A phenylalanine on a helix of the target, a HEAT repeat domain-containing protein from Bacillota, sits among the side chains of an 86-residue minibinder. All the structures and binding changes described here come from computation, not measurement.

Target: MELIQEYLSLVTDVVFPKEFSEKAYFADFSKEHNRKVTRMRKIAAEIEQKYPELKSEFCKMLSHENAGVRIWVAHHVLEVMNCDKSYRKAALKEIRNQARTDKTANGFGEKVWLKEWYKSHPKDRWI

Starting binder and first running best: MTKEELLEKLFETAKDFFETTFSGGGDPGEVPENIVELAKELLKEFSKESKEELKELKEEVENMPESEEKEYALAFLPLFKHVLKN

Backbone model:
Amino acid sequence: MELIQEYLSLVTDVVFPKEFSEKAYFADFSKEHNRKVTRMRKIAAEIEQKYPELKSEFCKMLSHENAGVRIWVAHHVLEVMNCDKSYRKAALKEIRNQARTDKTANGFGEKVWLKEWYKSHPKDRWI
Amino acid sequence: MTKEELLEKLFETAKDFFETTFSGGGDPGEVPENIVELAKELLKEFSKESKEELKELKEEVENMPESEEKEYALAFLPLFKHVLKN
Repeated sequence: MELIQEYLSLVTDVVFPKEFSEKAYFADFSKEHNRKVTRMRKIAAEIEQKYPELKSEFCKMLSHENAGVRIWVAHHVLEVMNCDKSYRKAALKEIRNQARTDKTANGFGEKVWLKEWYKSHPKDRWI
Repeated sequence: MTKEELLEKLFETAKDFFETTFSGGGDPGEVPENIVELAKELLKEFSKESKEELKELKEEVENMPESEEKEYALAFLPLFKHVLKN
């Protein structure tokens, strides 16, 4: 299975509908959730380290129709990979947009993430 | 548990949840086992309260002065909506 197809398969399983995400955080499936998230992060790291020819295809998922795909990709682009400045800017824009528009706990979580991110990356506040 | 103790636990749990699950410098997206256990303990305490008591608790949070503590609690409370609606 290609790394990008595996990532897409996993991320669709960890994208929470608003009502389902409430159940996810308080049900006993957190171990399964964390296992999938850990694998997604390892896939992004493997693409960065071993398969740089796949980075462009990975980063193009920042334009995916599914907001859950976009947000996970955006985080991995910024946190795990060393992508071109244009992709980093697009990733940060996606996180800002979901922090502003998503009124659920997930949207508030993105606000918390941005606050912490700007402490360690103060110049990113201007891009 | 007293109302004051329940509010304190709510604020601590909400803060820990958002700051660990959405860490900008760590492994975001994972839910640590200790946070899962704190959330389960909080859910158990909410289940002991009457519907009227939970409504009063929610209103007390909504009427707090603006603060990070208030924002975290207000964002966190909807995760308990099945309990709070009962």

Residues belong to the binder unless marked as the target's.

Trial 1. What happens with F17L in helix 1 and E68K in helix 4?

Result: Predicted binding is greatly reduced. F17 grazes target Y25 and E68 forms a salt bridge with target K115, but the variant cannot be placed reliably. Repulsion between lysines is plausible, though neither mutation is tested alone.

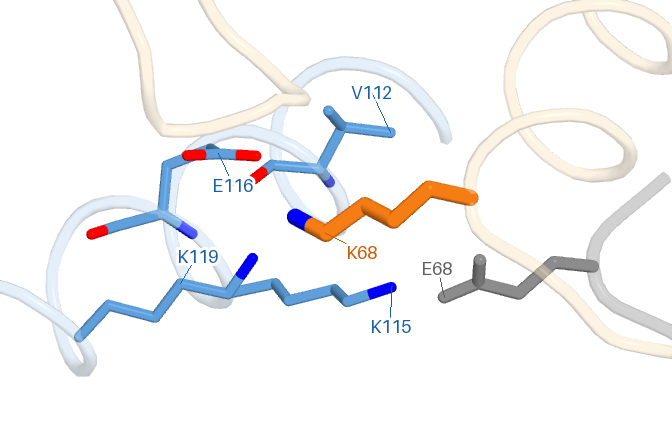
E68K overlaid on the earlier pose, with the old side chain gray, the new one orange, and target V112, K115, E116 and K119 blue. Dashes in these pictures mark polar contacts in a single prediction; a bond that most other predictions lack is treated as absent in the text.

Trial 2. What does E71A, in helix 4, do?

Result: It is predicted to impair binding severely. E71 lies against target F108, the phenylalanine introduced above, and with alanine no convincing pose emerges. A methyl group is probably too short to cover the ring.

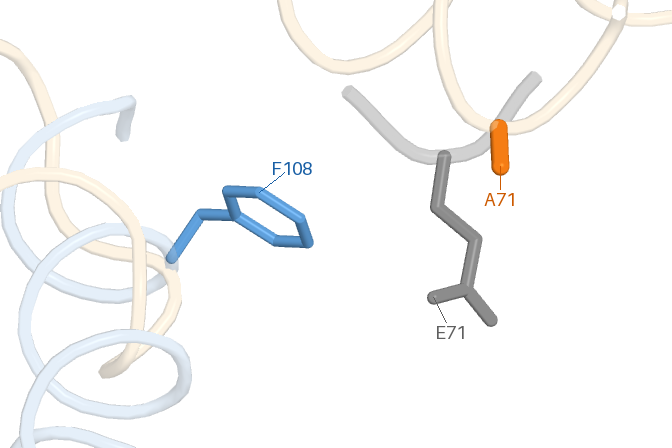
E71A overlaid on the earlier pose, beside target F108.

Trial 3. How do D27N, in the loop after helix 1, and F80Y, in helix 4, fare?

Result: The modelled interface improves, and both mutations are kept. Position 27 trades a salt bridge with target R41 for a glancing contact, the ring at 80 moves from target F26 to target F20, and F22 leaves target E110. The new packing may outweigh the losses, but the credit cannot be divided.

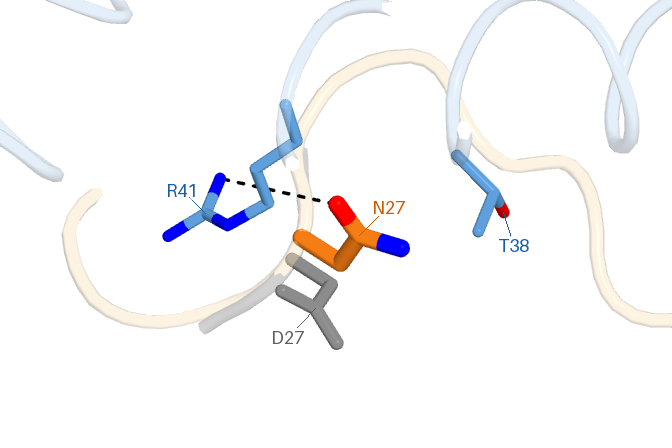
D27N beside target T38 and R41.

Trial 4. What follows from L79Y in helix 4?

Result: The variant is predicted to bind more tightly and becomes the running best. Like leucine, tyrosine contacts target K18, F20 and A105 and makes a backbone hydrogen bond with target F20. It exchanges target E19 for target F16, while L43 reaches target S21. A ring may suit this partly aromatic patch better.

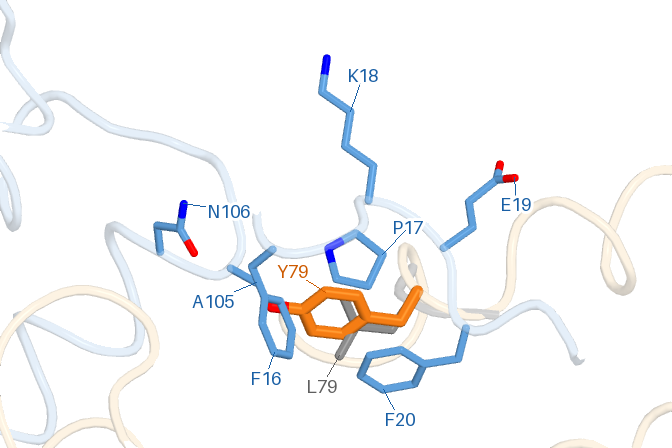
L79Y among target F16, K18, F20 and A105.

Trial 5. How does Y72K, in helix 4, affect the complex?

Result: It is predicted to destabilize the complex greatly. Y72 covers target F108 and V112, whereas the lysine variant has no dependable pose. A flexible, charged side chain seems a poor match for these nonpolar partners.

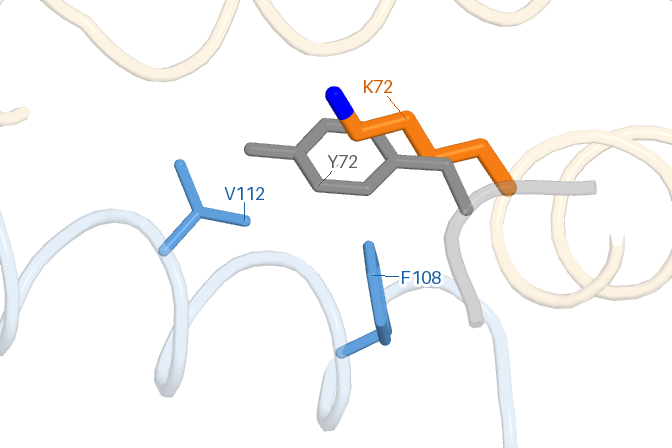
Y72K with target F108 and V112.

Trial 6. What comes of P28F in the loop?

Result: Predicted binding is improved, and F28 is carried forward. Proline contacts target F16 and hydrogen-bonds through its backbone to target H33; phenylalanine, in a shifted pose, lies against target W72, H75 and E110. The loop's hydrogen bonds rearrange, and F22 regains target E110. The larger ring probably fills space that proline cannot reach.

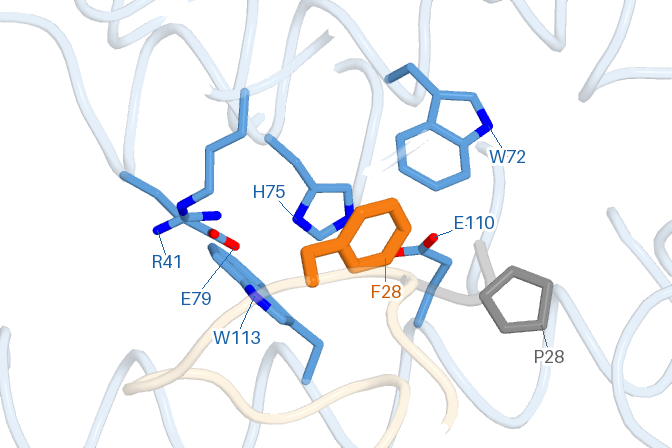
P28F near target W72, H75 and E110, with the old binder overlaid on the new pose.

Trial 7. What do E71P and Y79W do together in helix 4?

Result: The modelled interface deteriorates sharply. P71 still touches target F108, while position 79 moves from target A105 to target Y25 and F26, and the loop loses contacts with target R41 and E110. Proline may strain the helix, or tryptophan may be too bulky.

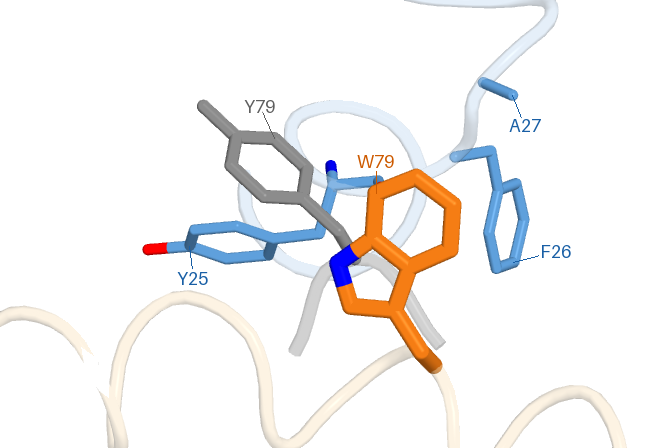
Y79W near target Y25, F26 and A27, with the old binder overlaid on the new pose.

Trial 8. What is the effect of F18I in helix 1?

Result: The variant is predicted to bind far more weakly. Phenylalanine spans target A105, F108 and G109, whereas isoleucine meets target F108 and V112. Alanine and glycine leave a shallow hollow on a helix, which a flat ring presumably fills better than a short, branched chain.

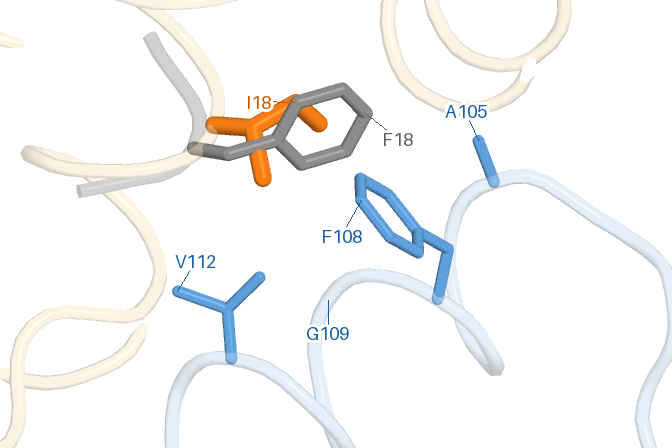
F18I with target A105, F108, G109 and V112.

Trial 9. What about E33Y in helix 2 with E68Y in helix 4?

Result: The pair is predicted to impair binding greatly. E33 rests on target K31 and E68 brushes target K115, but the variant's pose is uncertain. Removing negative charge near these lysines may be responsible.

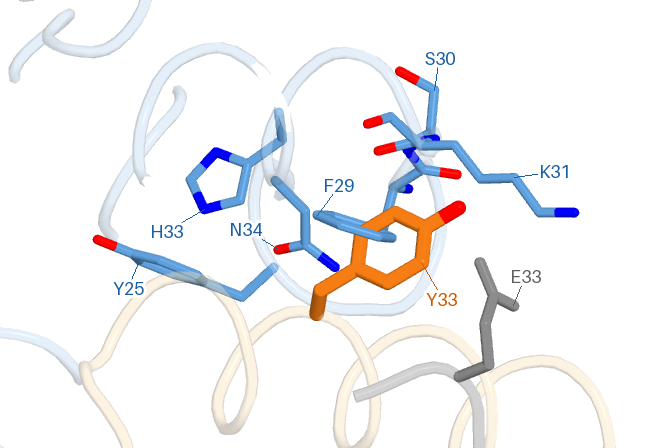
E33Y overlaid on the earlier pose, near target S30, K31 and N34.

Trial 10. How does the binder respond to F22Q in the loop and Y80F in helix 4?

Result: Predicted binding is much reduced. F22 covers target N106, G109 and E110, while glutamine finds no lasting partner. F80 touches target F20, where Y80 has no stable contact in the running best, but the pose shifts and F28 leaves target W72 and H75. Losing the ring at 22 is a plausible cause, though it is not isolated.

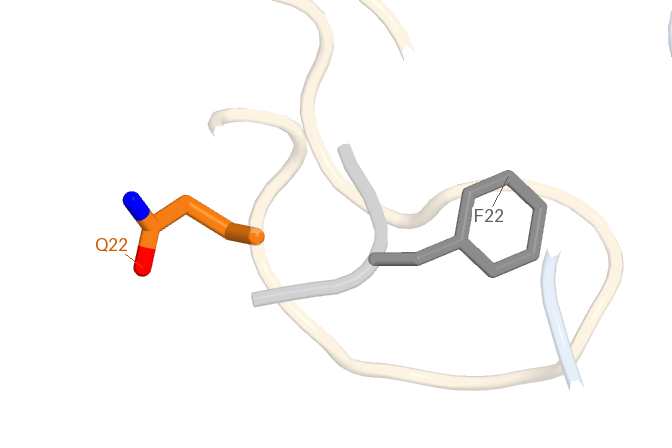
F22Q, with the old binder overlaid on the new pose.

Trial 11. What results from D16E in helix 1 and G24P in the loop?

Result: The pair is predicted to stabilize the complex and joins the running best. Neither residue at 16 holds a target contact. Glycine's backbone hydrogen bond to target E116 gives way to proline packing against target W113, E116 and W117, and N27 gains a hydrogen bond to target T38. Proline may both fit the tryptophans and stiffen the loop, although D16E could contribute.

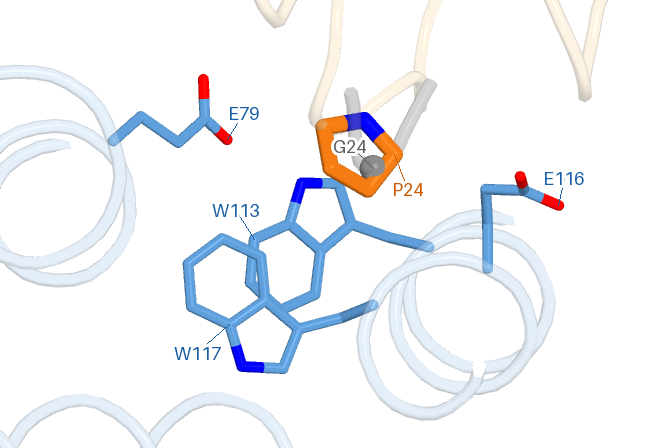
G24P beside target W113, E116 and W117.

Trial 12. How do Y72F and K81L, both in helix 4, fare?

Result: This variant is predicted to bind much more weakly. The ring at 72 keeps target F108 but loses target V112, and position 81 gives up a faint contact with target E19. T21, N27 and A39 also lose contacts. Either the hydroxyl or the charge could matter.

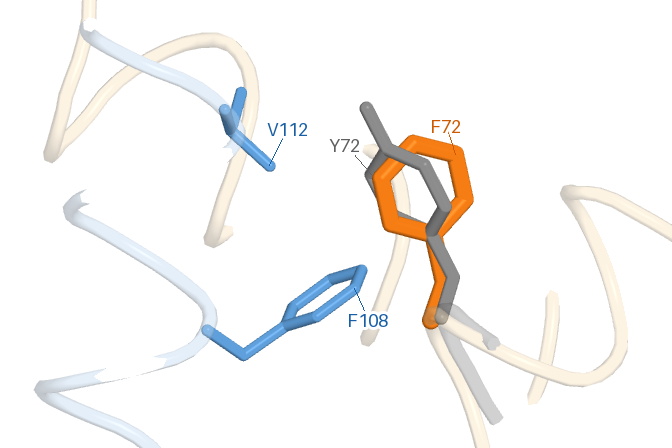
Y72F with target F108 and V112.

Trial 13. What does P24M do in the loop?

Result: It is predicted to impair binding. Methionine retains target W117 but loses target W113 and E116, suggesting that proline's compact ring fits better than a long, flexible chain.

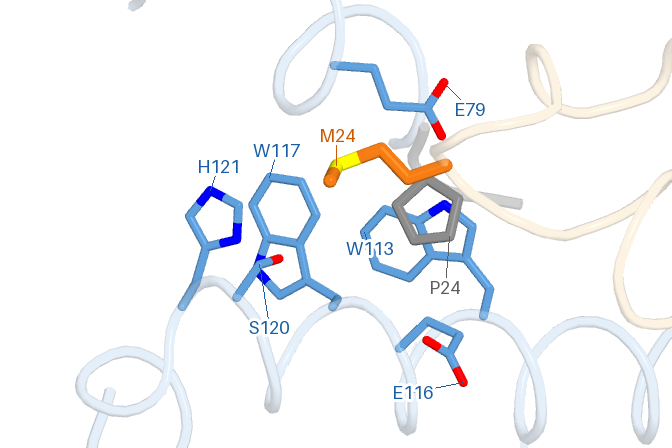
P24M near target W113, E116 and W117.

Trial 14. What happens with V31L in the loop?

Result: Predicted binding is essentially unchanged, and V31 stays. Leucine preserves the backbone hydrogen bond to target N34 and adds packing against target P17, Y25 and H33. The contacts do not explain why this brings no benefit.

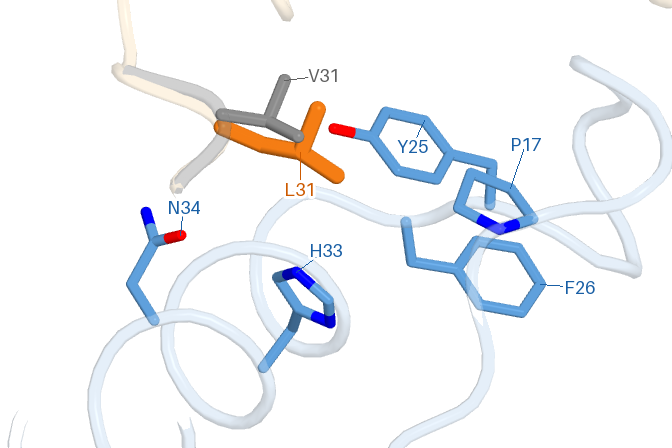
V31L among target P17, Y25, H33 and N34.

Trial 15. What if E19Q, in helix 1, accompanies P24M?

Result: The modelled interface deteriorates greatly. Position 19 loses its light touch on target V112, and M24 only skims target W113 where proline packs broadly. The pose shifts, and N27 leaves target T38 and R41. Since P24M alone costs less, E19Q appears to add to the damage.

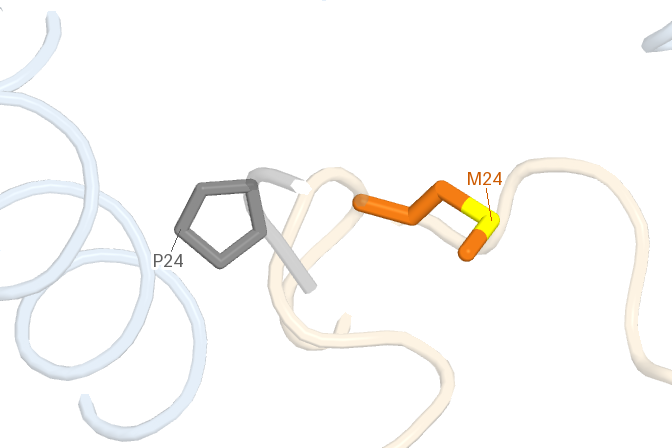
P24M, with the old binder overlaid on the new pose.

Trial 16. What is the effect of F28S in the loop?

Result: It is predicted to destabilize the complex severely. Without the ring that meets target W72, H75 and E110, no reliable pose is found. As with proline, the side chain seems too small for this site.

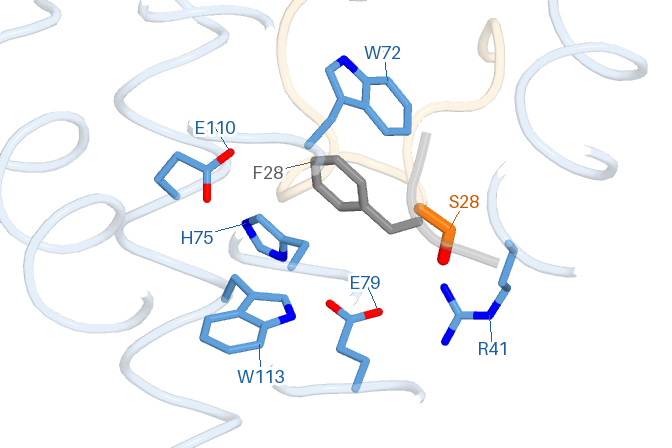
F28S with target W72, H75 and E110.

Trial 17. How does Y79F, in helix 4, compare?

Result: Predicted binding is about the same, and Y79 remains. Phenylalanine keeps its packing with target F20 and A105, exchanges target P17, K18 and E19 for target Y25 and F26, and loses the backbone hydrogen bond. The ring appears to matter more than its hydroxyl.

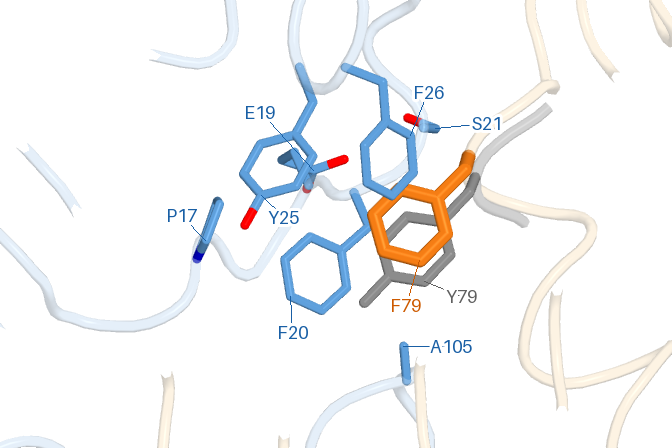
Y79F among target F20, Y25, F26 and A105.

Trial 18. What follows from N27G in the loop?

Result: Predicted binding hardly changes, so N27 is retained. Glycine loses the hydrogen bond to target T38 and most contact with target R41. E30 takes over bonding to target T38, which may compensate.

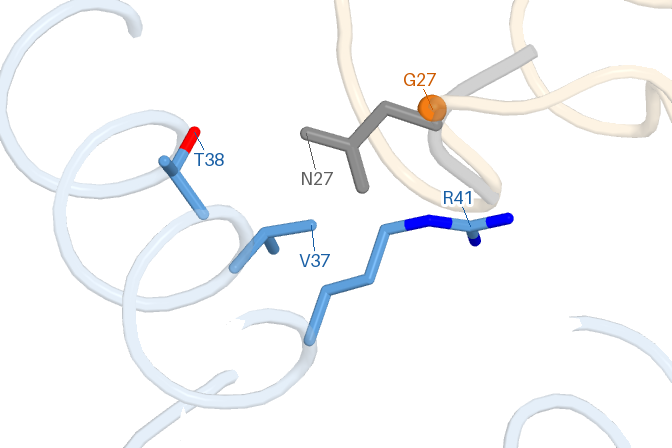
N27G beside target V37, T38 and R41.

Trial 19. What does S23V do in the loop?

Result: Predicted binding is reduced. Both side chains merely graze target E79 and W113, so direct contacts offer no explanation. Branched valine may reshape the loop: G26 and N27 lose hydrogen bonds to target R41 and T38, while F22 and G25 form new ones through their backbones.

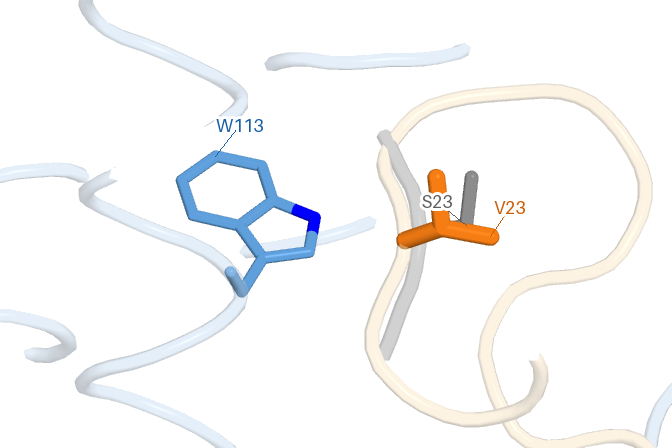
S23V beside target W113.

The best design overall comes from trial 11. It carries D16E, G24P, D27N, P28F, L79Y and F80Y, and is predicted to bind far more tightly than the start, with a confidently modelled interface.

Final binder: MTKEELLEKLFETAKEFFETTFSPGGNFGEVPENIVELAKELLKEFSKESKEELKELKEEVENMPESEEKEYALAFLPYYKHVLKN

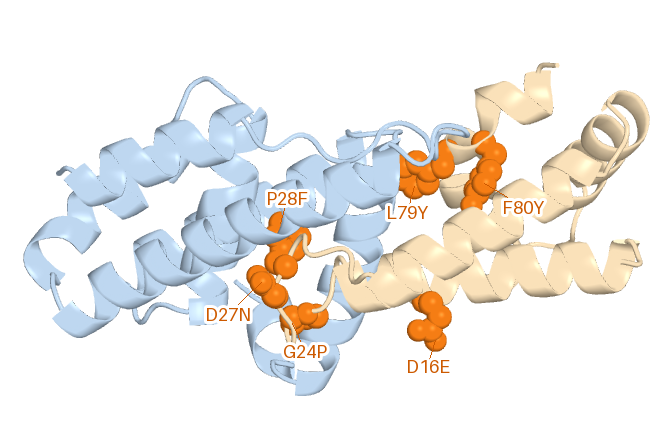
The final complex, with the target pale blue, the binder pale orange and side chains that differ from the start as orange spheres.

Against this target, the predictions favor enclosing target F108 with phenylalanine at 18, glutamate at 71 and tyrosine at 72. In the loop, they favor phenylalanine at 28 against target W72 and H75, proline at 24 against target W113 and W117, and probably phenylalanine at 22. Position 79 does best with tyrosine or phenylalanine beside target F20, while 27 and 31 tolerate the substitutions tried.

The predictions disfavor small side chains at 28 and 71, lysine at 72, isoleucine at 18 and valine at 23. With less certainty, because the evidence comes from paired mutations, they also argue against replacing the glutamates at 19, 33 and 68.